# Mutational analysis of a minibinder against Lachnospiraceae SufBD

The target is the SufBD protein from Lachnospiraceae.

Target sequence: MEHMENLVSLLWSKDHNAGYAALKRLEELSGESDAVYLYTDRFAEMLDSKSSYVRNRGLLLLAENAQWDEERKMDRILDKYLLHIEDEKPVTARQCIGGLKKMISARPEWIPRIKRALLAADTEKYKESMRGLVEKDIADVLRVIGEN

Starting binder sequence: SEERRRELRAAYREAMRLLREAGNEQMQAFVEREYQSRGLSEEELLAFIEYEIREVREELRRRR

In silico complex, binder last:
Amino acid sequence: MEHMENLVSLLWSKDHNAGYAALKRLEELSGESDAVYLYTDRFAEMLDSKSSYVRNRGLLLLAENAQWDEERKMDRILDKYLLHIEDEKPVTARQCIGGLKKMISARPEWIPRIKRALLAADTEKYKESMRGLVEKDIADVLRVIGEN
Amino acid sequence: SEERRRELRAAYREAMRLLREAGNEQMQAFVEREYQSRGLSEEELLAFIEYEIREVREELRRRR
Repeated sequence: MEHMENLVSLLWSKDHNAGYAALKRLEELSGESDAVYLYTDRFAEMLDSKSSYVRNRGLLLLAENAQWDEERKMDRILDKYLLHIEDEKPVTARQCIGGLKKMISARPEWIPRIKRALLAADTEKYKESMRGLVEKDIADVLRVIGEN
Repeated sequence: SEERRRELRAAYREAMRLLREAGNEQMQAFVEREYQSRGLSEEELLAFIEYEIREVREELRRRR
């Protein structure tokens, strides 16, 4: 099925490979036009999933489509996105933080909000080995913010 | 060190083997990207990979 709706529905799949294949296709399409941006509210819904893989896919697509956000949908979604800086799964938190560079590039006026969220993040809940990695990712984005 | 690099390569191979068994290409791609990047020290990367090995072993155990 070539229908965009089918690809978006597959993002919820418990089959990791099916969900990942849909993600890769949608990311490719997001780089070509604003067609995927129309589903931004669906990606925001994915952030509530119990599956960290579904949350991860939603975070990646929100960040990738921030460049197309002329309708300002991300203004009302940003707080929800930023909650995942402290995602219960450290890999998902790292993916969320990694997407912030795209968010900043798309809309620098979000920098004060992003900076506050990064500075307020509670990383002590992660095991020591992963805590340092999350903190390193946070510091990297803060450095980018300070250089602009 | 050479010993640390050998340990890291072995951990990477084990992680990728387990993730293939789990049918988890999404995590395989993430682990590969971290391994290929130069953003983490060898110690940091080993710690990350060992964490992921524990996570996927737990996932596979739950499937039994």

All structures and binding effects described here are computed estimates that await experimental testing.

## 1. S41K/E59S

The S41K/E59S design is a poorer predicted binder than the starting sequence, which remains the current lead. Binder Glu59, in helix 3, hydrogen bonds to target His16, whereas the shorter serine makes no lasting contact. Loop position 41 does not engage the target as either residue, so the lost bond is the likelier cause.

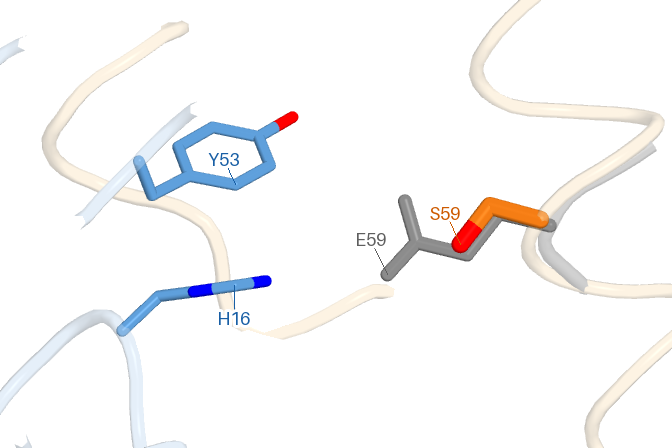
E59S is shown with target His16 and Tyr53, with the old side chain gray, the new one orange and target residues blue. Here and below, any dashes link polar atoms that lie close in one sampled model; only those that persist from model to model count as bonds in the text.

## 2. L40F

L40F scores below the current lead and is dropped. At this binder loop position, leucine and phenylalanine both rest against target Leu133 and Lys136. The contacts do not explain the decline, although a rigid ring may fit less comfortably.

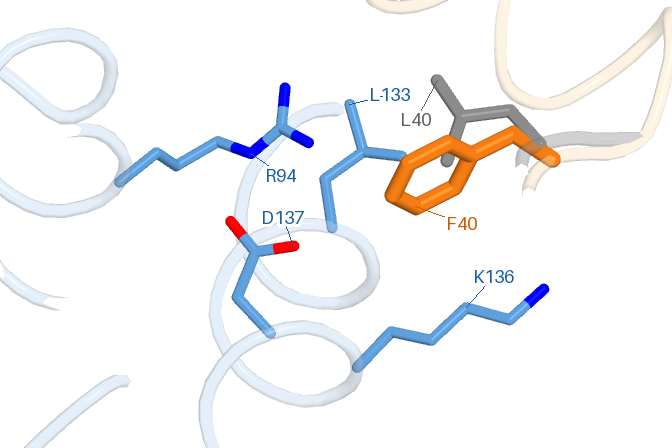
L40F is shown with target Arg94, Leu133, Lys136 and Asp137.

## 3. Q26A/Y51F

Q26A/Y51F is predicted to be strongly deleterious, and the design cannot be placed reliably on the target. In the current lead, Gln26 of helix 2 lies against target Tyr20 and Tyr53 and hydrogen bonds to Arg57, while binder Tyr51 of helix 3 covers target Pro90 and Met130. Alanine removes most of a side chain and phenylalanine only a hydroxyl, which points tentatively to Q26A.

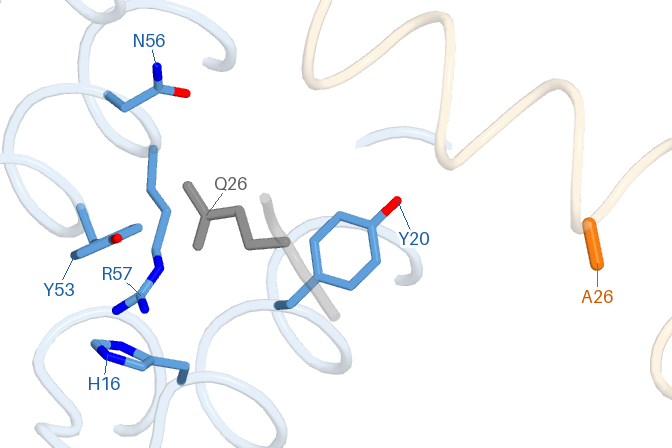
Q26A, overlaid on the earlier design's pose, is shown with target His16, Tyr20, Tyr53, Asn56 and Arg57.

## 4. L40M

By the score, L40M is far inferior to the current lead. Methionine keeps the binder loop in touch with target Leu133 but loses Lys136. Together with L40F, this suggests that leucine's compact, branched shape matters beyond its hydrophobicity.

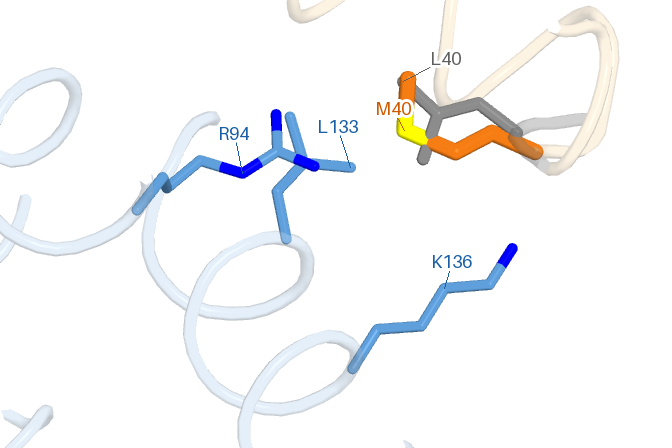
L40M is shown with target Arg94, Leu133 and Lys136.

## 5. N24A/E44L

N24A/E44L is much less likely to bind, by the model, and yields no dependable complex. In the current lead, loop residue Asn24 contacts target His16 and hydrogen bonds to Tyr53. Binder Glu44, in helix 3, touches target Leu133 and forms a salt bridge with Lys136. Nonpolar replacements can supply neither polar interaction, and either loss could be responsible.

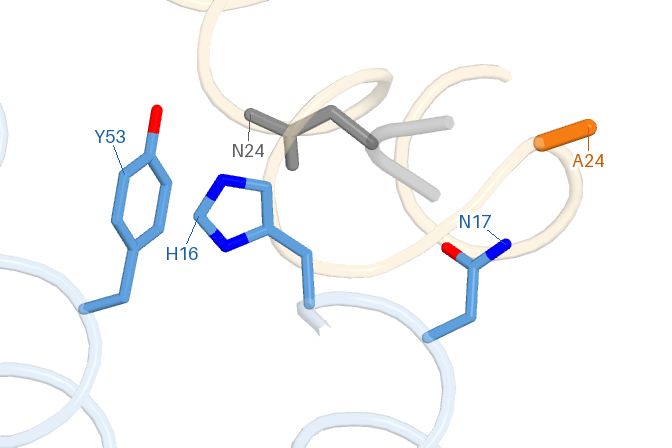
N24A, overlaid on the earlier design's pose, is shown with target His16, Asn17 and Tyr53.

## 6. E25N/M27G

The helix 2 pair E25N/M27G scores below the current lead. Binder Asn25 preserves the contacts with target Asn17 and Tyr20 and adds a side-chain hydrogen bond to Asn17. Binder Gly27, however, gives up methionine's packing against target Val91 and only grazes Tyr53. That loss, or glycine's tendency to loosen helices, may outweigh the added bond.

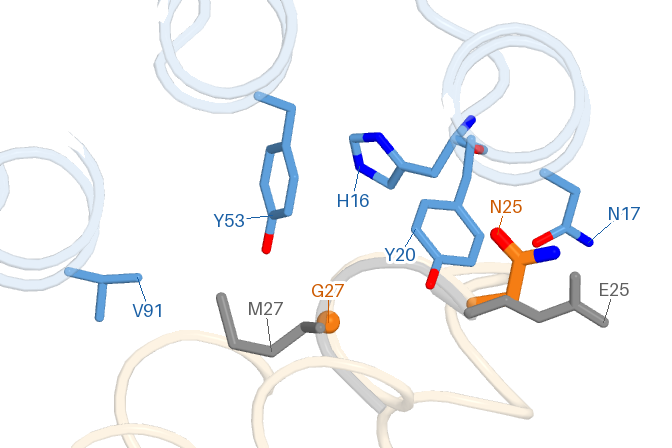
E25N/M27G is shown with target His16, Asn17, Tyr20, Tyr53 and Val91.

## 7. E44K/R63H

E44K/R63H is a much poorer predicted binder, with no well-defined binding mode. Both mutations lie in helix 3, where Arg63 only brushes target His16. The charge reversal is the more plausible cause, since it replaces the salt-bridge partner of target Lys136 with a side chain expected to repel it.

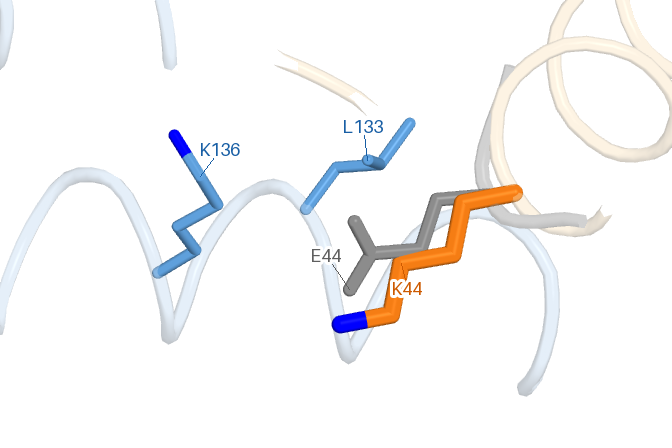
E44K is shown with target Leu133 and Lys136.

## 8. R54M

R54M is predicted to be neutral and is not retained. Binder Arg54, in helix 3, holds a positive charge near target Lys127, while methionine is uncharged and makes only glancing contact. The apparent repulsion probably costs little, perhaps because water screens these flexible side chains.

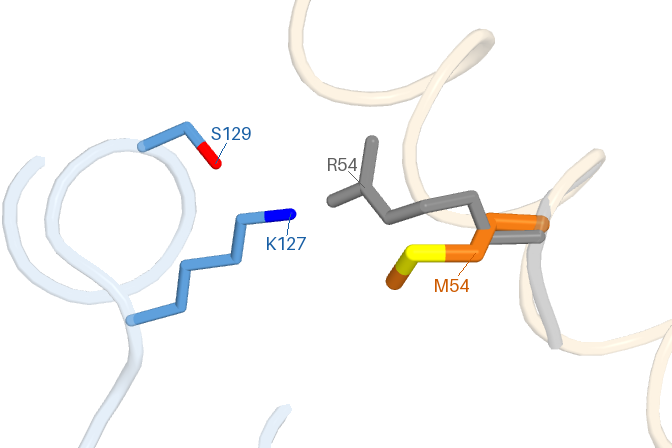
R54M is shown with target Lys127 and Ser129.

## 9. Q26E/F30I

Q26E/F30I is a better predicted binder and becomes the current lead. Binder Glu26 stays against target Tyr20 and Tyr53, and the hydrogen bond to Arg57 becomes a salt bridge. One turn along helix 2, Ile30 keeps target Val91 but loses Gln95, and binder Met27 no longer packs against Val91. The charge pairing plausibly outweighs the reduced packing, although neither mutation is tested alone.

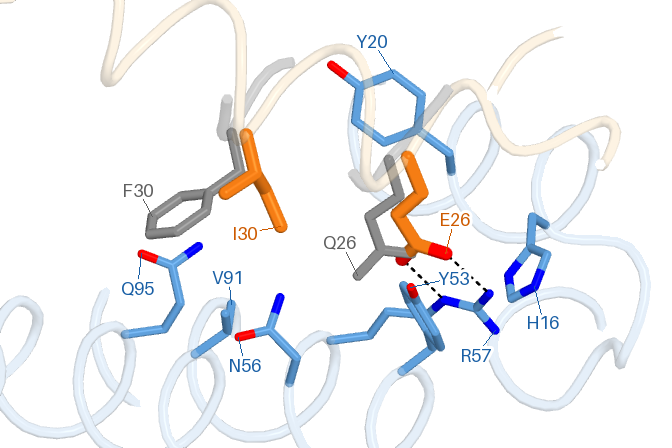
Q26E/F30I is shown with target His16, Tyr20, Tyr53, Asn56, Arg57, Val91 and Gln95.

## 10. E25V/E26D

E25V/E26D scores above the current lead and replaces it. Binder position 25 loses its backbone hydrogen bond to target Asn17, but valine packs across His16, Asn17 and Tyr20. The shorter binder Asp26 keeps the tyrosine packing and the salt bridge with target Arg57, and adds a hydrogen bond to His16. Binder Met27 also regains target Val91. The pair may therefore seat the start of helix 2 more snugly.

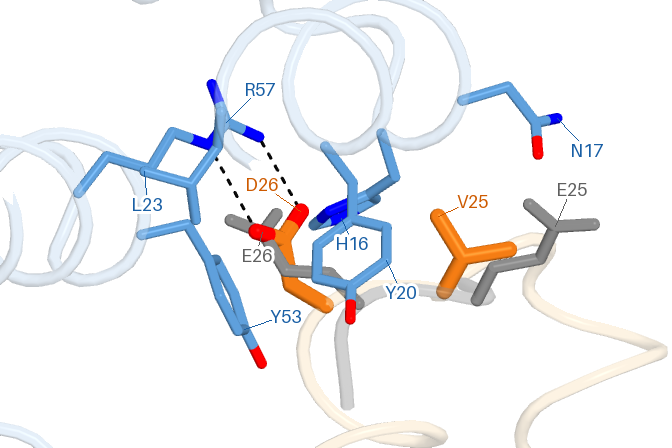
E25V/E26D is shown with target His16, Asn17, Tyr20, Leu23, Tyr53 and Arg57.

## 11. N24Y/F48Y

N24Y/F48Y is far inferior by the score, and its placement on the target is uncertain. In the current lead, Asn24 hydrogen bonds to target His16 and Tyr53, and Phe48 of binder helix 3 sits on target Met130 and Leu133. Tyrosine may be too large for the first site, or may bury a hydroxyl against the nonpolar second one.

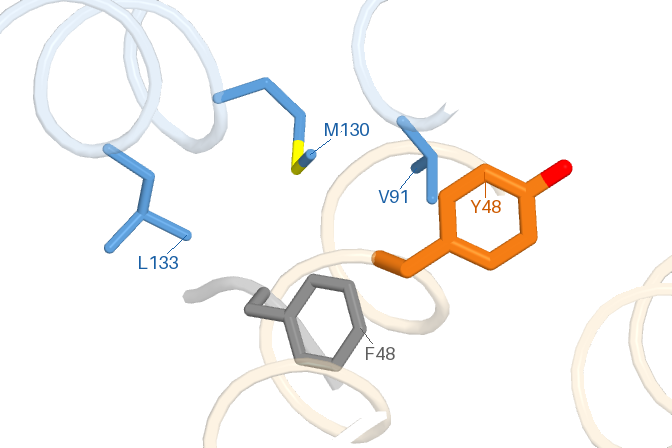
F48Y is shown with target Val91, Met130 and Leu133.

## 12. L40Y/Y51R

By the model, L40Y/Y51R is far less likely to bind, and no convincing complex emerges. In the current lead, Leu40 touches target Leu133, and binder Tyr51 lies on target Pro90, Lys127 and Met130. Arginine removes the ring from this patch and could repel Lys127. Tyrosine in the loop may also contribute, given the result for L40F.

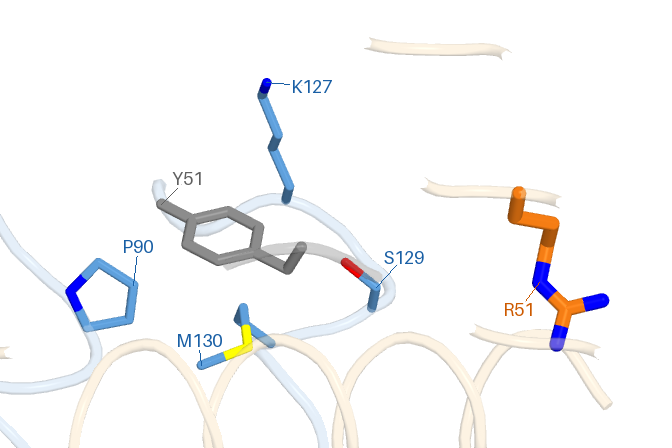
Y51R, overlaid on the earlier design's pose, is shown with target Pro90, Lys127, Ser129 and Met130.

## 13. E34D/F48V

E34D/F48V is predicted to be deleterious. Binder Asp34, in helix 2, preserves the salt bridge with target Arg94. Binder Val48 reaches target Leu133 but no longer Met130, and the contact between binder Met27 and target Val91 also lapses. Reduced hydrophobic packing is the more likely explanation.

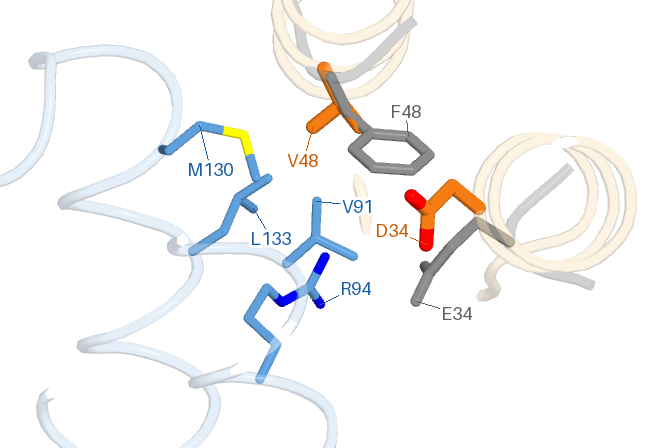
E34D/F48V is shown with target Val91, Arg94, Met130 and Leu133.

## 14. E34M/F48L

E34M/F48L scores far below the current lead and has no trustworthy bound structure. Methionine cannot form the salt bridge with target Arg94, and leucine offers target Met130 and Leu133 less surface than phenylalanine. The steeper fall than with E34D/F48V hints that the acid matters, though the designs also differ at binder position 48.

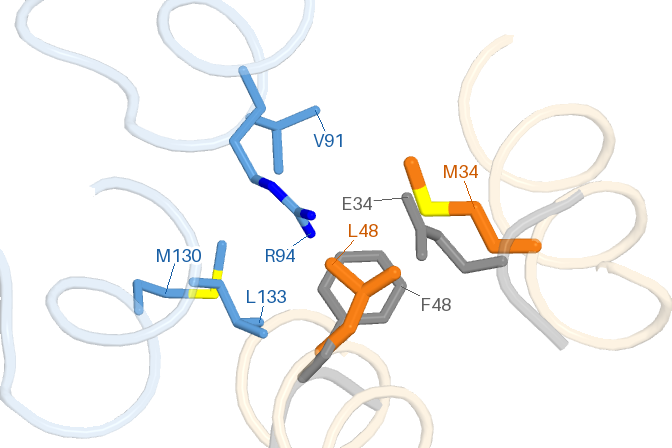
E34M/F48L is shown with target Val91, Arg94, Met130 and Leu133.

## 15. D26E/A29L

The helix 2 design D26E/A29L is a much poorer predicted binder. Binder Glu26 keeps the interactions with target His16, Tyr20, Tyr53 and Arg57, and binder Leu29 meets target Tyr20 as alanine does. These unchanged partners leave the drop unexplained. One possibility is that leucine crowds a space suited to a methyl group.

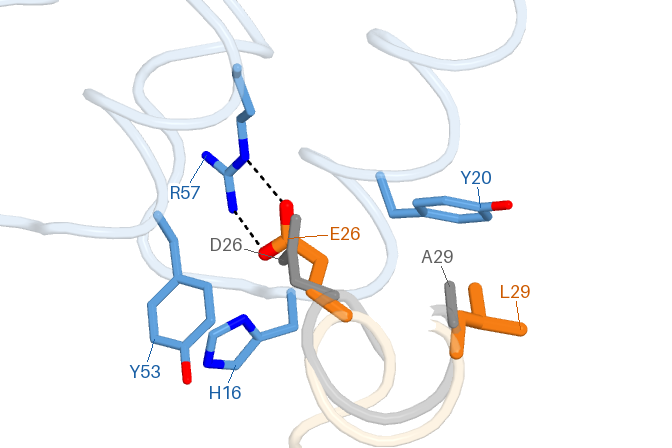
D26E/A29L is shown with target His16, Tyr20, Tyr53 and Arg57.

## 16. N24H/L40E

N24H/L40E is inferior to the current lead by the score. Binder His24 holds target Tyr53 but loses His16, which also gives up its bond to binder Asp26 and bonds instead to the backbone of binder Gly23. In the other loop, Glu40 leaves target Leu133 and pairs with Arg94, while binder Glu34 loses that salt bridge. The new polar contacts thus seem merely to displace existing ones, at the expense of packing.

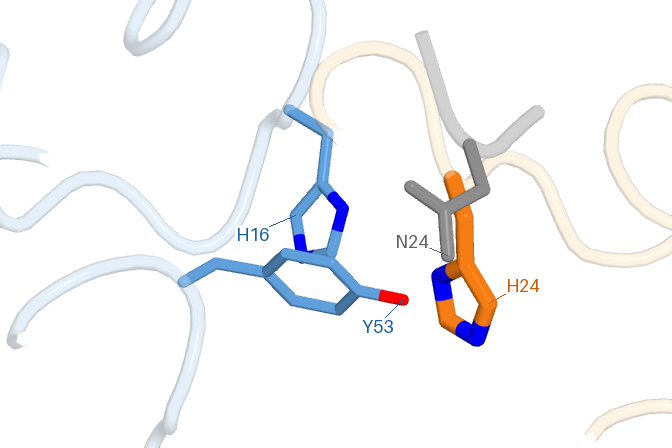
N24H is shown with target His16 and Tyr53.

## 17. G39Y

G39Y is predicted to be beneficial, and this design becomes the current lead. Gly39, in a binder loop, offers only a backbone hydrogen bond to target Lys136. Tyrosine lies across target Lys136, Asp137 and Asp140, hydrogen bonding to Asp137 and the Lys136 backbone. Binder Ile30 and Glu44 also gain packing against target Gln95 and Lys136, respectively. This single mutation probably helps by extending the interface, with a ring for packing and a hydroxyl suited to the polar surface.

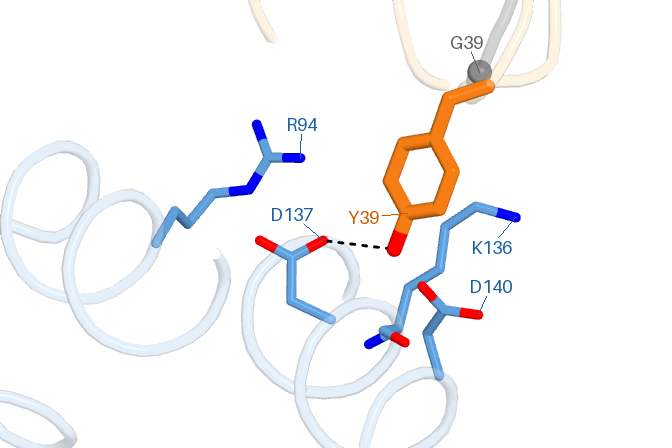
G39Y is shown with target Arg94, Lys136, Asp137 and Asp140.

## 18. A29F/F48Q

A29F/F48Q is much less likely to bind than the current lead, by the model. Binder Phe29 still touches target Tyr20, and binder Gln48 keeps target Met130 and Leu133 while hydrogen bonding to Arg94. However, binder Val25 and Tyr39 lose packing against target His16 and Asp137, respectively. Bulk at position 29 may shift the binder, and a polar amide probably suits the hydrophobic patch poorly.

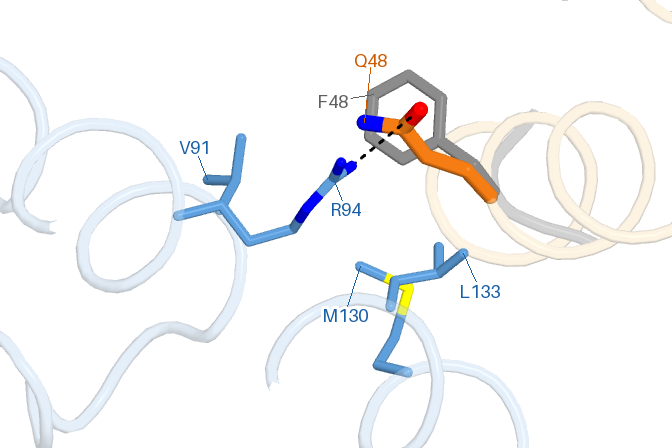
F48Q is shown with target Val91, Arg94, Met130 and Leu133.

## 19. D26E/R54E

D26E/R54E scores about level with the current lead and is not adopted. Binder Glu26 reproduces the contacts of aspartate, Glu54 forms no stable pairing with target Lys127, and binder Ile30 loses target Gln95. Unless the mutations offset each other, either acid serves at position 26, which implicates A29L in the decline of design 15.

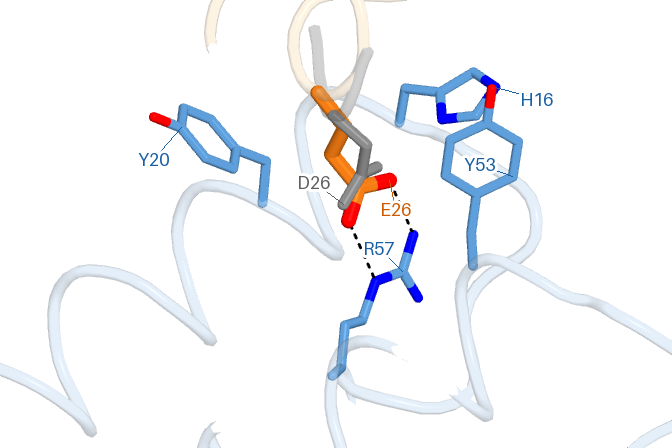
D26E is shown with target His16, Tyr20, Tyr53 and Arg57.

## Final design and target preferences

Design 17 is the best overall. It carries E25V/Q26D/F30I/G39Y relative to the start and is a far better predicted binder, with a confidently modelled interface.

Final binder sequence: SEERRRELRAAYREAMRLLREAGNVDMQAIVEREYQSRYLSEEELLAFIEYEIREVREELRRRR

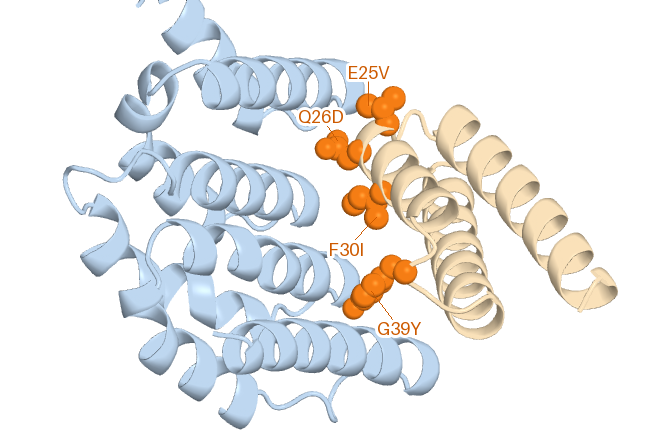
The final complex is shown with the target pale blue, the binder pale orange and side chains that differ from the start as orange spheres.

Around target His16, Tyr20, Tyr53 and Arg57, the predictions favor a compact hydrogen-bonding asparagine at binder position 24, valine at 25, an acid at 26 and a small alanine at 29. Nonpolar binder Met27 and Ile30 cover target Val91, and an acid at binder position 34 pairs with target Arg94.

Across target Pro90, Met130 and Leu133, they favor the binder's branched Leu40 and aromatic Phe48 and Tyr51. Binder Glu44 and Glu55 flank this patch, pairing with target Lys136 and Lys89. Binder Tyr39, the only gain traced to a single mutation, extends the interface to target Asp137 and Asp140, while binder position 54 appears tolerant of charge changes.

The predictions disfavor bulky residues at binder position 29, glycine at 27, replacement of Asn24, Leu40 or Phe48, and removal of the acids facing the target's arginines and Lys136. Most of these cautions are inferred from paired mutations. Overall, the modelled interface rewards new contacts that leave the central packing and charge pairs intact.